Mutating a minibinder against a bacterial peptidase M10 domain

The target came from a peptidase M10 metallopeptidase domain-containing protein of a Thermoleophilia bacterium: MQVRRHHRATALVVARSTGTQRVSASQLTTARVAVSKLPAADRALLARHGLRVELVPATALEDGMLGATSIVRDADGRWAPTTIRVASRIHGRGVESLAEVVQHEVGHAISVLRSQDRSEDAAGAYARTH

The starting design was a 77-residue minibinder: NYSKLYAIDFEEFAKNPENLRRLYRAAKRRALRENPKAVKEIDRIYRTGSPIEIVRRIFRLFDSMGMPLFPLFRIRE

A model of the two together, with the target as the first chain:
């Protein structure tokens, strides 16, 4: 039984293929390594809120985007993240480039959860410190 | 900038009946292409839900399928 997987990098990353475009096992492993470098408290916070990093083909994002986080405001008046998406291939870049994108998009989600801060500066600061 | 933050206010979105119709049509069109099994549930949500329930449930359904919807842009109209 895999009861401890809720906070592990393997449980926090999911591959999302669209149509004929596939995410490879190698790309998935690379994303899981990037997530494993996040602080344990932040991985737990994502898991507690049912959030996963969704590794998607680049064509699933708007042109020029490598990452996209969605947030929603509902009746309670507070923003909450709903999806975290990262391109499976970072054109011309290696594993560190993917880690940077993962940390930036996770930074959006964590910054909203902890402080309602939607700014790019907060996400960037998160990515630089982790 | 390589990153996009999408922000959707569900209550504001649901206030406009045209947003609900556009959401329903876009959701159904995409489901017919990519996950036809979802069409029946989309129809049920639209038929039986209040405006806010339609928005919440359709967005949540697509998130659960790994097919997040873009905001259907009140700003375009």
């Amino acid at each position: 039984m895999q009861v401890r997987r809720h906070h592990r990098a393997t449980a926090l990353v999911v591959a999302r293929s669209t149509g004929t475009q596939r995410v490879s096992a190698s790309q998935l492993t690379t994303a899981r390594v990037a997530v494993s470098k996040l602080p344990a408290a932040d991985r737990a916070l994502l898991a507690r809120h049912g959030l996963r990093v969704e590794l998607v083909p680049a064509t699933a994002l708007e042109d020029g985007m490598l990452g996209a986080t969605s947030i929603v405001r509902d009746a309670d008046g507070r923003w909450a993240p709903t999806t975290i998406r990262v391109a499976s291939r970072i054109h011309g870049r290696g594993v560190e480039s993917l880690a940077e994108v993962v940390q930036h998009e996770v930074g959006h989600a964590i910054s909203v959860l902890r402080s309602q801060d939607r700014s790019e500066d907060a996400a960037g600061a998160y990515a630089r410190t982790h | 900038n390589y990153s996009k933050l999408y922000a959707i206010d569900f209550e504001e979105f649901a206030k406009n009946p045209e947003n609900l119709r556009r959401l329903y049509r876009a959701a159904k069109r995409r489901a017919l292409r990519e996950n036809p099994k979802a069409v029946k549930e989309i129809d049920r949500i639209y038929r039986t839900g209040s405006p806010i329930e339609i928005v919440r449930r359709i967005f949540r359904l697509f998130d659960s399928m790994g097919m997040p919807l873009f905001p259907l842009f009140r700003i375009r109209e």

The site centered on the target strand from Gly67 to Arg73, with which the binder's first strand paired through backbone hydrogen bonds. Around it lay a target helix bearing Val101, His104, Glu105 and His108, and loops bearing Glu62, Asp74, Trp79 and Arg118. All structures and outcomes here were computational predictions, and none was measured experimentally.

Each step mutated the parent sequence, meaning the best design so far. Mutated residues always belong to the binder, and the partners they touch to the target.

Step 1. S3R and L5I changed Ser3, which hydrogen-bonded to Glu105, and Leu5, which nestled against Thr69, Ile71, His108 and Arg118. The modeled complex suggested that the pair greatly loosened binding, and it was dropped. Arg3 rested on His104 without the hydrogen bond, and Ile5 missed Thr69. Either loss could have mattered.

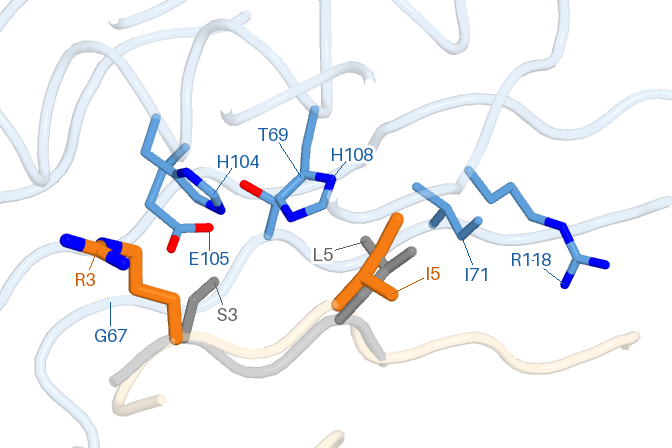
S3R and L5I near target Thr69, His104 and Glu105, with old side chains gray, new ones orange and target residues blue. Only one of the repeated predictions is pictured each time, with dashes for its possible hydrogen bonds; the discussion ignores those that don't recur across predictions.

Step 2. Y6W and I8V altered two residues paired with the target backbone; Tyr6 also hydrogen-bonded to Glu62 and touched Ala68 and Ser70. The variant's predicted hold was weaker than the parent's, so it was set aside. Backbone pairing survived, but Trp6 lost Glu62. The missing hydroxyl was a plausible cause, although the smaller Val8 may have contributed.

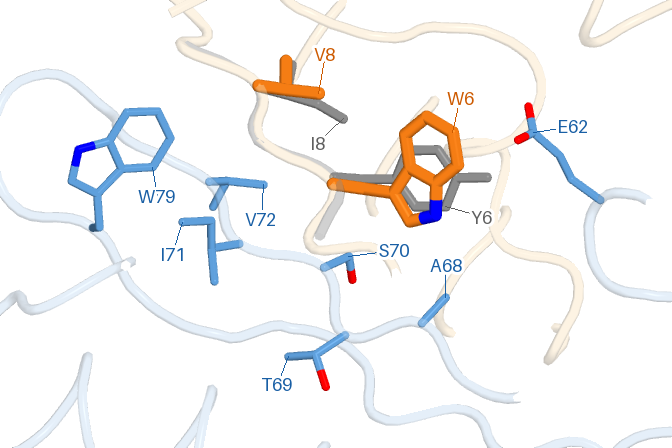
Y6W and I8V beside target Glu62, Ser70 and Ile71.

Step 3. E11K reversed the charge of Glu11, which touched Ala75 and sat near the like-charged Asp74. Predicted affinity stayed about the same, and the parent was retained. Lys11 only grazed Arg73, while binder Ile8 gained contact with Val72. Removing the apparent repulsion was seemingly not enough.

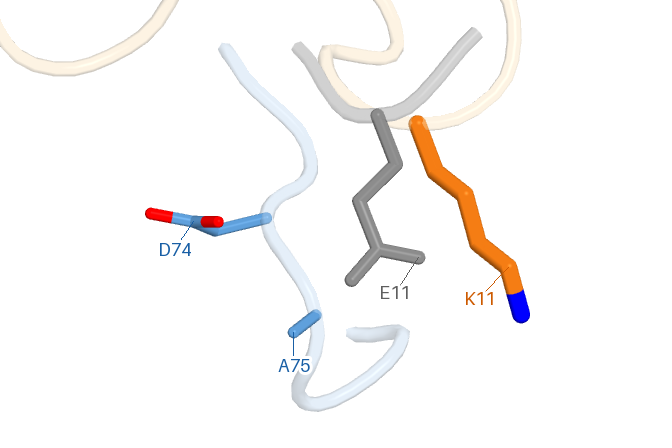
E11K beside target Asp74 and Ala75.

Step 4. E11G removed the same side chain from beside Asp74 and Ala75. This variant was expected to bind more tightly, and it became the parent sequence. Gly11 scarcely met the target, but binder Tyr2 gained Val95 and Ile8 gained Val72. Since lysine had also removed the acid, glycine's small size or backbone freedom may have let the binder settle better.

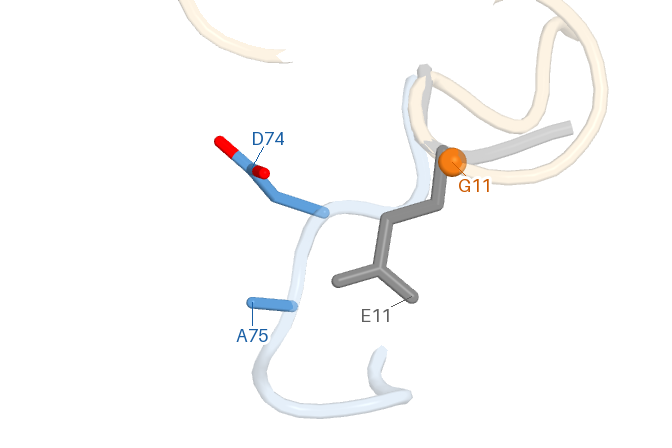
E11G beside target Asp74 and Ala75.

Step 5. K4R and F10Y changed Lys4, which lay against Met65, and Phe10, which lay against Val72 and Asp74. The variant was predicted to bind more avidly than the parent, and both mutations were carried forward. Arg4 added a salt bridge to Glu62, while Tyr10 kept the old ring's contacts. Arginine's longer reach offered a possible explanation, though neither mutation was tried alone.

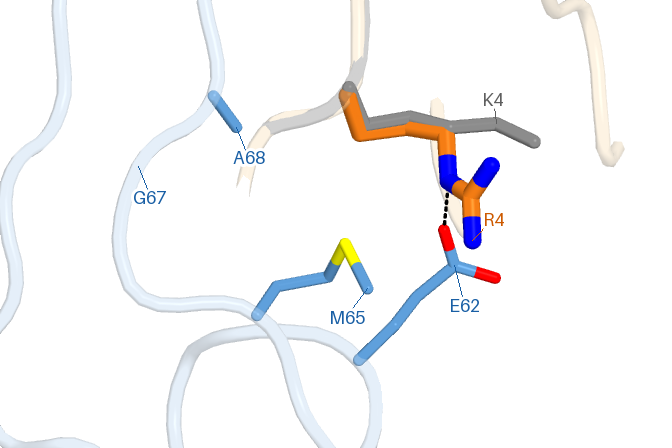
K4R near target Glu62 and Met65.

Step 6. A7E and I52Y replaced Ala7, which sat against Ile71 and Trp79, and Ile52, which just brushed Asp74. The computed interface was poorer than the parent's, and the pair was dropped. Glu7 formed a salt bridge with Arg118 and Tyr52 hydrogen-bonded to the Ala75 backbone, but binder Arg56 and Arg60 both lost their bridges to Asp74. The new bonds apparently did not repay those losses.

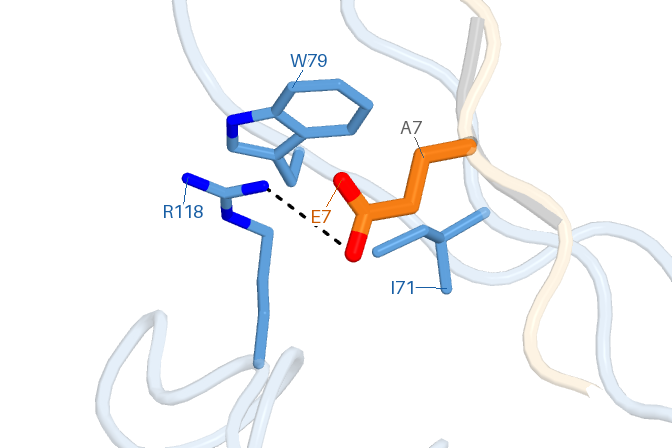
A7E among target Ile71, Trp79 and Arg118.

Step 7. A7I and R56K enlarged Ala7 beside Ile71 and Trp79 and shortened Arg56, a salt-bridge partner of Asp74. The modeled complex suggested much looser binding, so the parent stayed. Both new residues kept those contacts, yet binder Leu5 lost Ile71 and Arg118. The branched Ile7 may have crowded this neighbor, although an effect of Lys56 could not be excluded.

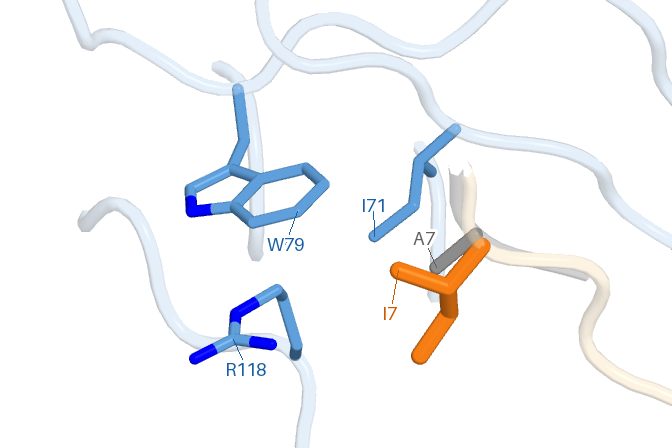
A7I among target Ile71, Trp79 and Arg118.

Step 8. Y2R and A7R put arginines in place of Tyr2, which lay against Leu66, Val95, Val101 and His104, and Ala7, next to Ile71 and Trp79. Predicted binding was far weaker, and the variant was discarded. It could not be placed reliably on the target, so its contacts were unknown. Long, charged side chains plausibly suited these largely nonpolar spots poorly.

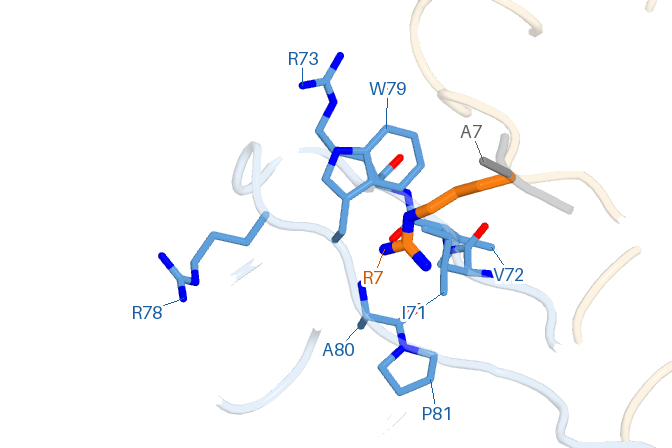
A7R near target Ile71, Arg73 and Trp79, with the variant overlaid on the parent's pose.

Step 9. Y2W and E77K enlarged the Tyr2 ring beside Leu66, Val95, Val101 and His104, and reversed the charge of Glu77, which in the parent bridged to Arg118. Computed affinity held roughly steady, and the parent was kept. Trp2 preserved all of tyrosine's contacts, while Lys77 found no lasting partner. Another aromatic ring seemed acceptable and the bridge dispensable, unless a gain had masked a loss.

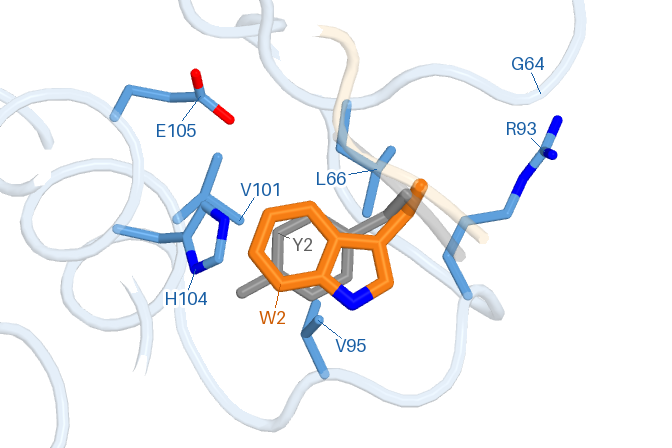
Y2W among target Leu66, Val95, Val101 and His104.

Step 10. R56H and G66W changed Arg56, bridged to Asp74, and Gly66, which only skimmed Arg16 and Glu54. One would have expected much weaker binding, and neither mutation was adopted. Trp66 lay against Arg16, Glu54 and Arg85, but His56 hardly reached Asp74, and binder Tyr10 and Arg60 lost their contacts with it too. Shorter and mostly neutral, histidine probably could not hold that cluster together, though Trp66 may also have displaced it.

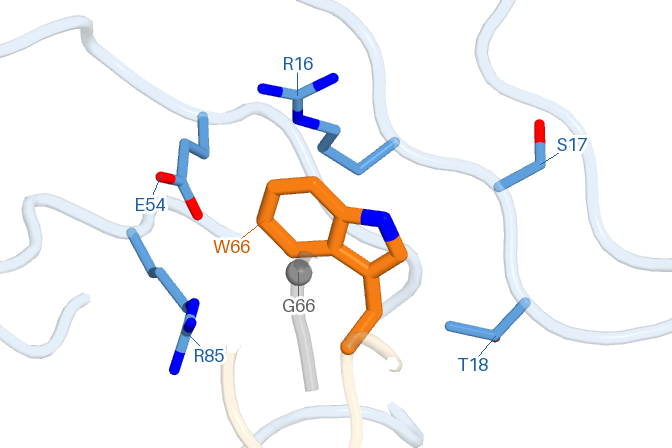
G66W near target Arg16, Glu54 and Arg85.

Step 11. I8L and Y10S altered two residues that touched Val72, with Tyr10 also meeting Asp74. The variant was predicted to bind far less avidly and was rejected. Backbone pairing persisted and Ser10 added a hydrogen bond to the Arg73 backbone, but both residues lost Val72, and the binder's bridges to Asp74 disappeared. A small polar group was probably a poor substitute for the ring, although Leu8 may have shared responsibility.

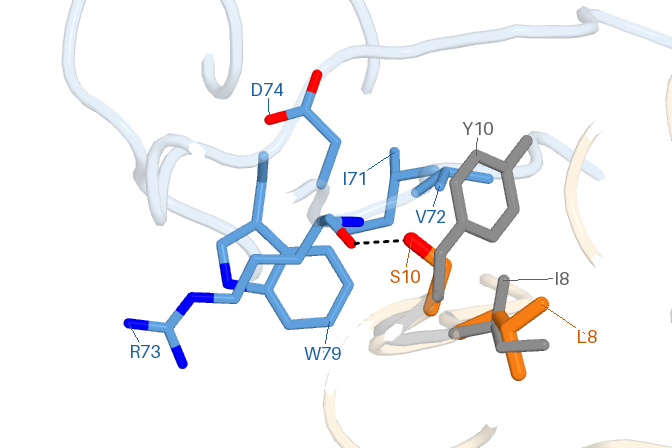
I8L and Y10S near target Val72, Arg73 and Asp74.

Step 12. Y2L and R56Y replaced the ring lying against Leu66, Val95, Val101 and His104, and an arginine bridged to Asp74. The computed interface was far poorer, so the parent stood. Of those four partners Leu2 kept only Leu66, while Tyr56 made no persistent contact and binder Arg60 again lost Asp74. Both regions were thinned, which suggested that position 2 needed more than hydrophobicity, or position 56 a charge, or both.

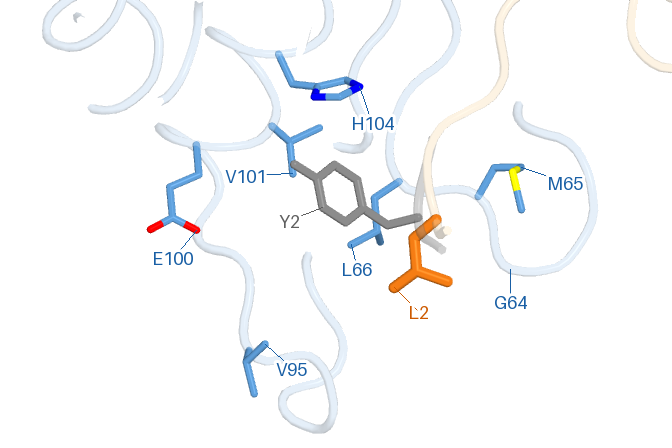
Y2L near target Leu66, Val95, Val101 and His104.

Step 13. D9N and G66E neutralized Asp9, which bridged to Arg73, and put an acid at Gly66, on the fringe of Arg16 and Glu54. The modeled complex pointed to much looser binding, and the pair was dropped. Asn9 still touched Arg73 without the salt bridge, while Glu66 gained a bridge to Arg16. The lost bridge may have been worth more, or position 66 may have needed glycine's flexibility.

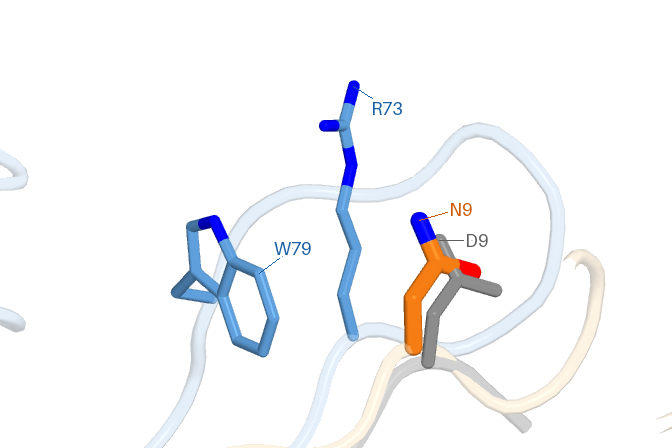
D9N beside target Arg73 and Trp79.

Step 14. Y2E and D9N swapped the Tyr2 ring, beside Leu66 and Val101, for an acid and again neutralized the partner of Arg73. The predicted hold on the target was far weaker, and the parent remained. No dependable binding position emerged. A charge in a nonpolar patch and a missing salt bridge could have loosened both ends of the strand.

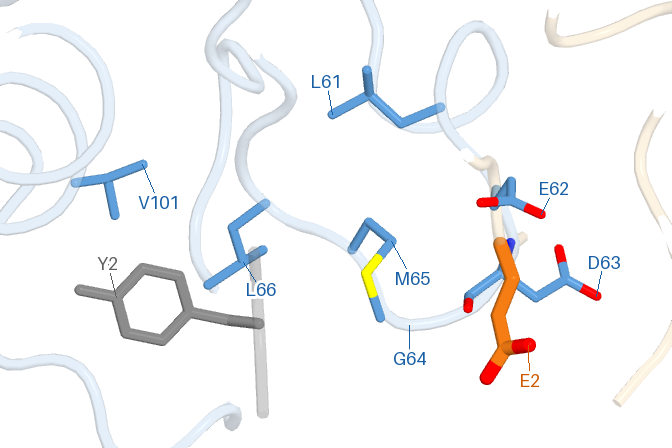
Y2E near target Met65, Leu66 and Val101, with the variant overlaid on the parent's pose.

Step 15. R4K and L5P changed Arg4, which bridged to Glu62 and paired with Gly67 and Thr69, and Leu5, set against Thr69, Ile71, His108 and Arg118. Affinity was predicted to fall sharply, so both were discarded. The binder shifted: Lys4 moved to Glu120, Pro5 kept only Ile71 and His108, and binder Tyr2 lost its bond to Gly67. Lysine had paired normally in the starting design, so proline, which fits strands poorly, was the likelier cause.

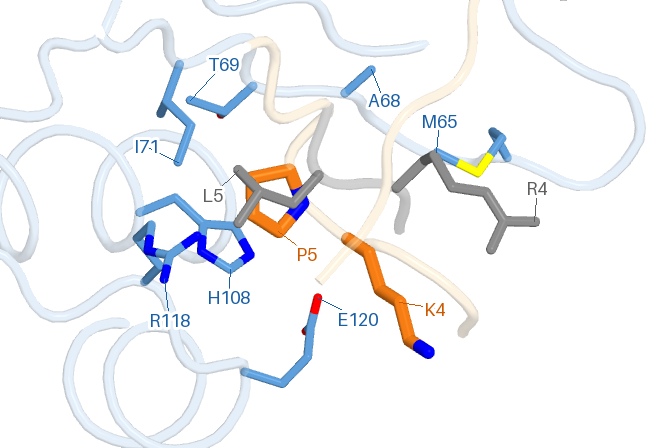
R4K and L5P near target Thr69, Ile71, His108 and Glu120.

Step 16. M65L and F70L replaced binder Met65, in faint contact with Arg16, and Phe70, which leaned on Ser70 and Val72. One would have expected tighter binding, and the variant became the parent sequence. Leu65 had no stable partner and Leu70 only brushed Ser70 and Ile71, while binder Arg74 gained contact with Glu62. These contacts did not readily explain the gain.

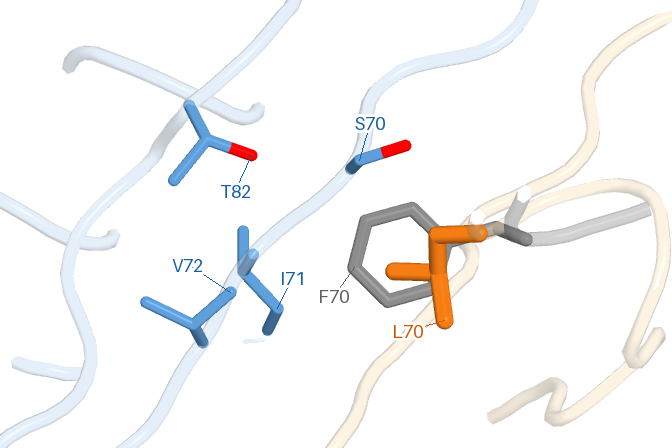
F70L near target Ser70, Ile71 and Val72.

Step 17. L5V and D9A trimmed Leu5, against Thr69, Ile71, His108 and Arg118, and Asp9, bridged to Arg73. The variant was expected to bind far less avidly and was not kept. The model could not settle on a placement. Shorter reach at position 5 and lost charge at position 9 were both plausible causes.

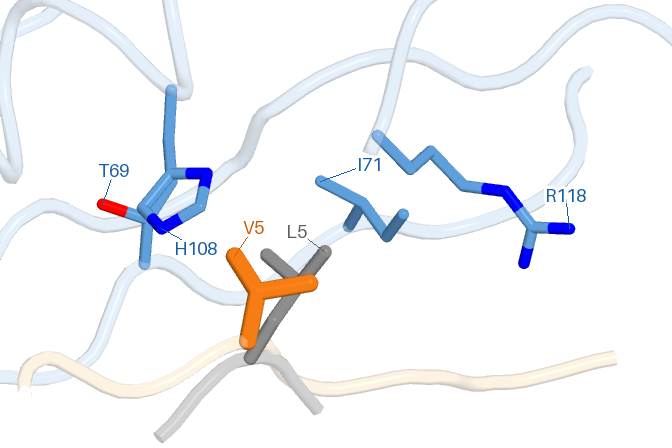
L5V among target Thr69, Ile71, His108 and Arg118.

The best design came from step 16 and carried K4R, F10Y, E11G, M65L and F70L. Its interface was modeled with confidence, and it was predicted to bind far better than the start: NYSRLYAIDYGEFAKNPENLRRLYRAAKRRALRENPKAVKEIDRIYRTGSPIEIVRRIFRLFDSLGMPLLPLFRIRE

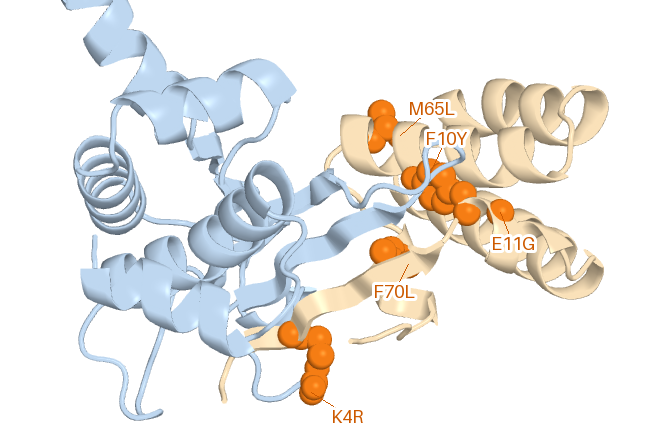
The final complex, with the target pale blue, the binder pale orange and side chains that differ from the start as orange spheres.

For this target, the predictions favored an unbroken binder strand paired with target Gly67 through Arg73. Along it, they favored an aromatic residue at position 2 against Leu66, Val101 and His104, serine at 3 for Glu105, and arginine at 4 and tyrosine at 6 for Glu62. Leucine suited position 5 against Thr69, Ile71, His108 and Arg118, and alanine suited position 7 beside Trp79. Isoleucine at 8 and an aromatic ring at 10 covered target Val72, with aspartate at 9 facing Arg73. Beyond the strand, the models preferred glycine at binder position 11, arginines at 56 and 60 for target Asp74, and leucines at 65 and 70.

The predictions disfavored charge at position 2, proline or β-branched residues at 5, larger side chains at 7, a neutral residue at 9, and new peripheral contacts that came with the loss of the bridges to target Arg73 or Asp74. Most mutations came in pairs, so these single-position preferences remained inferences.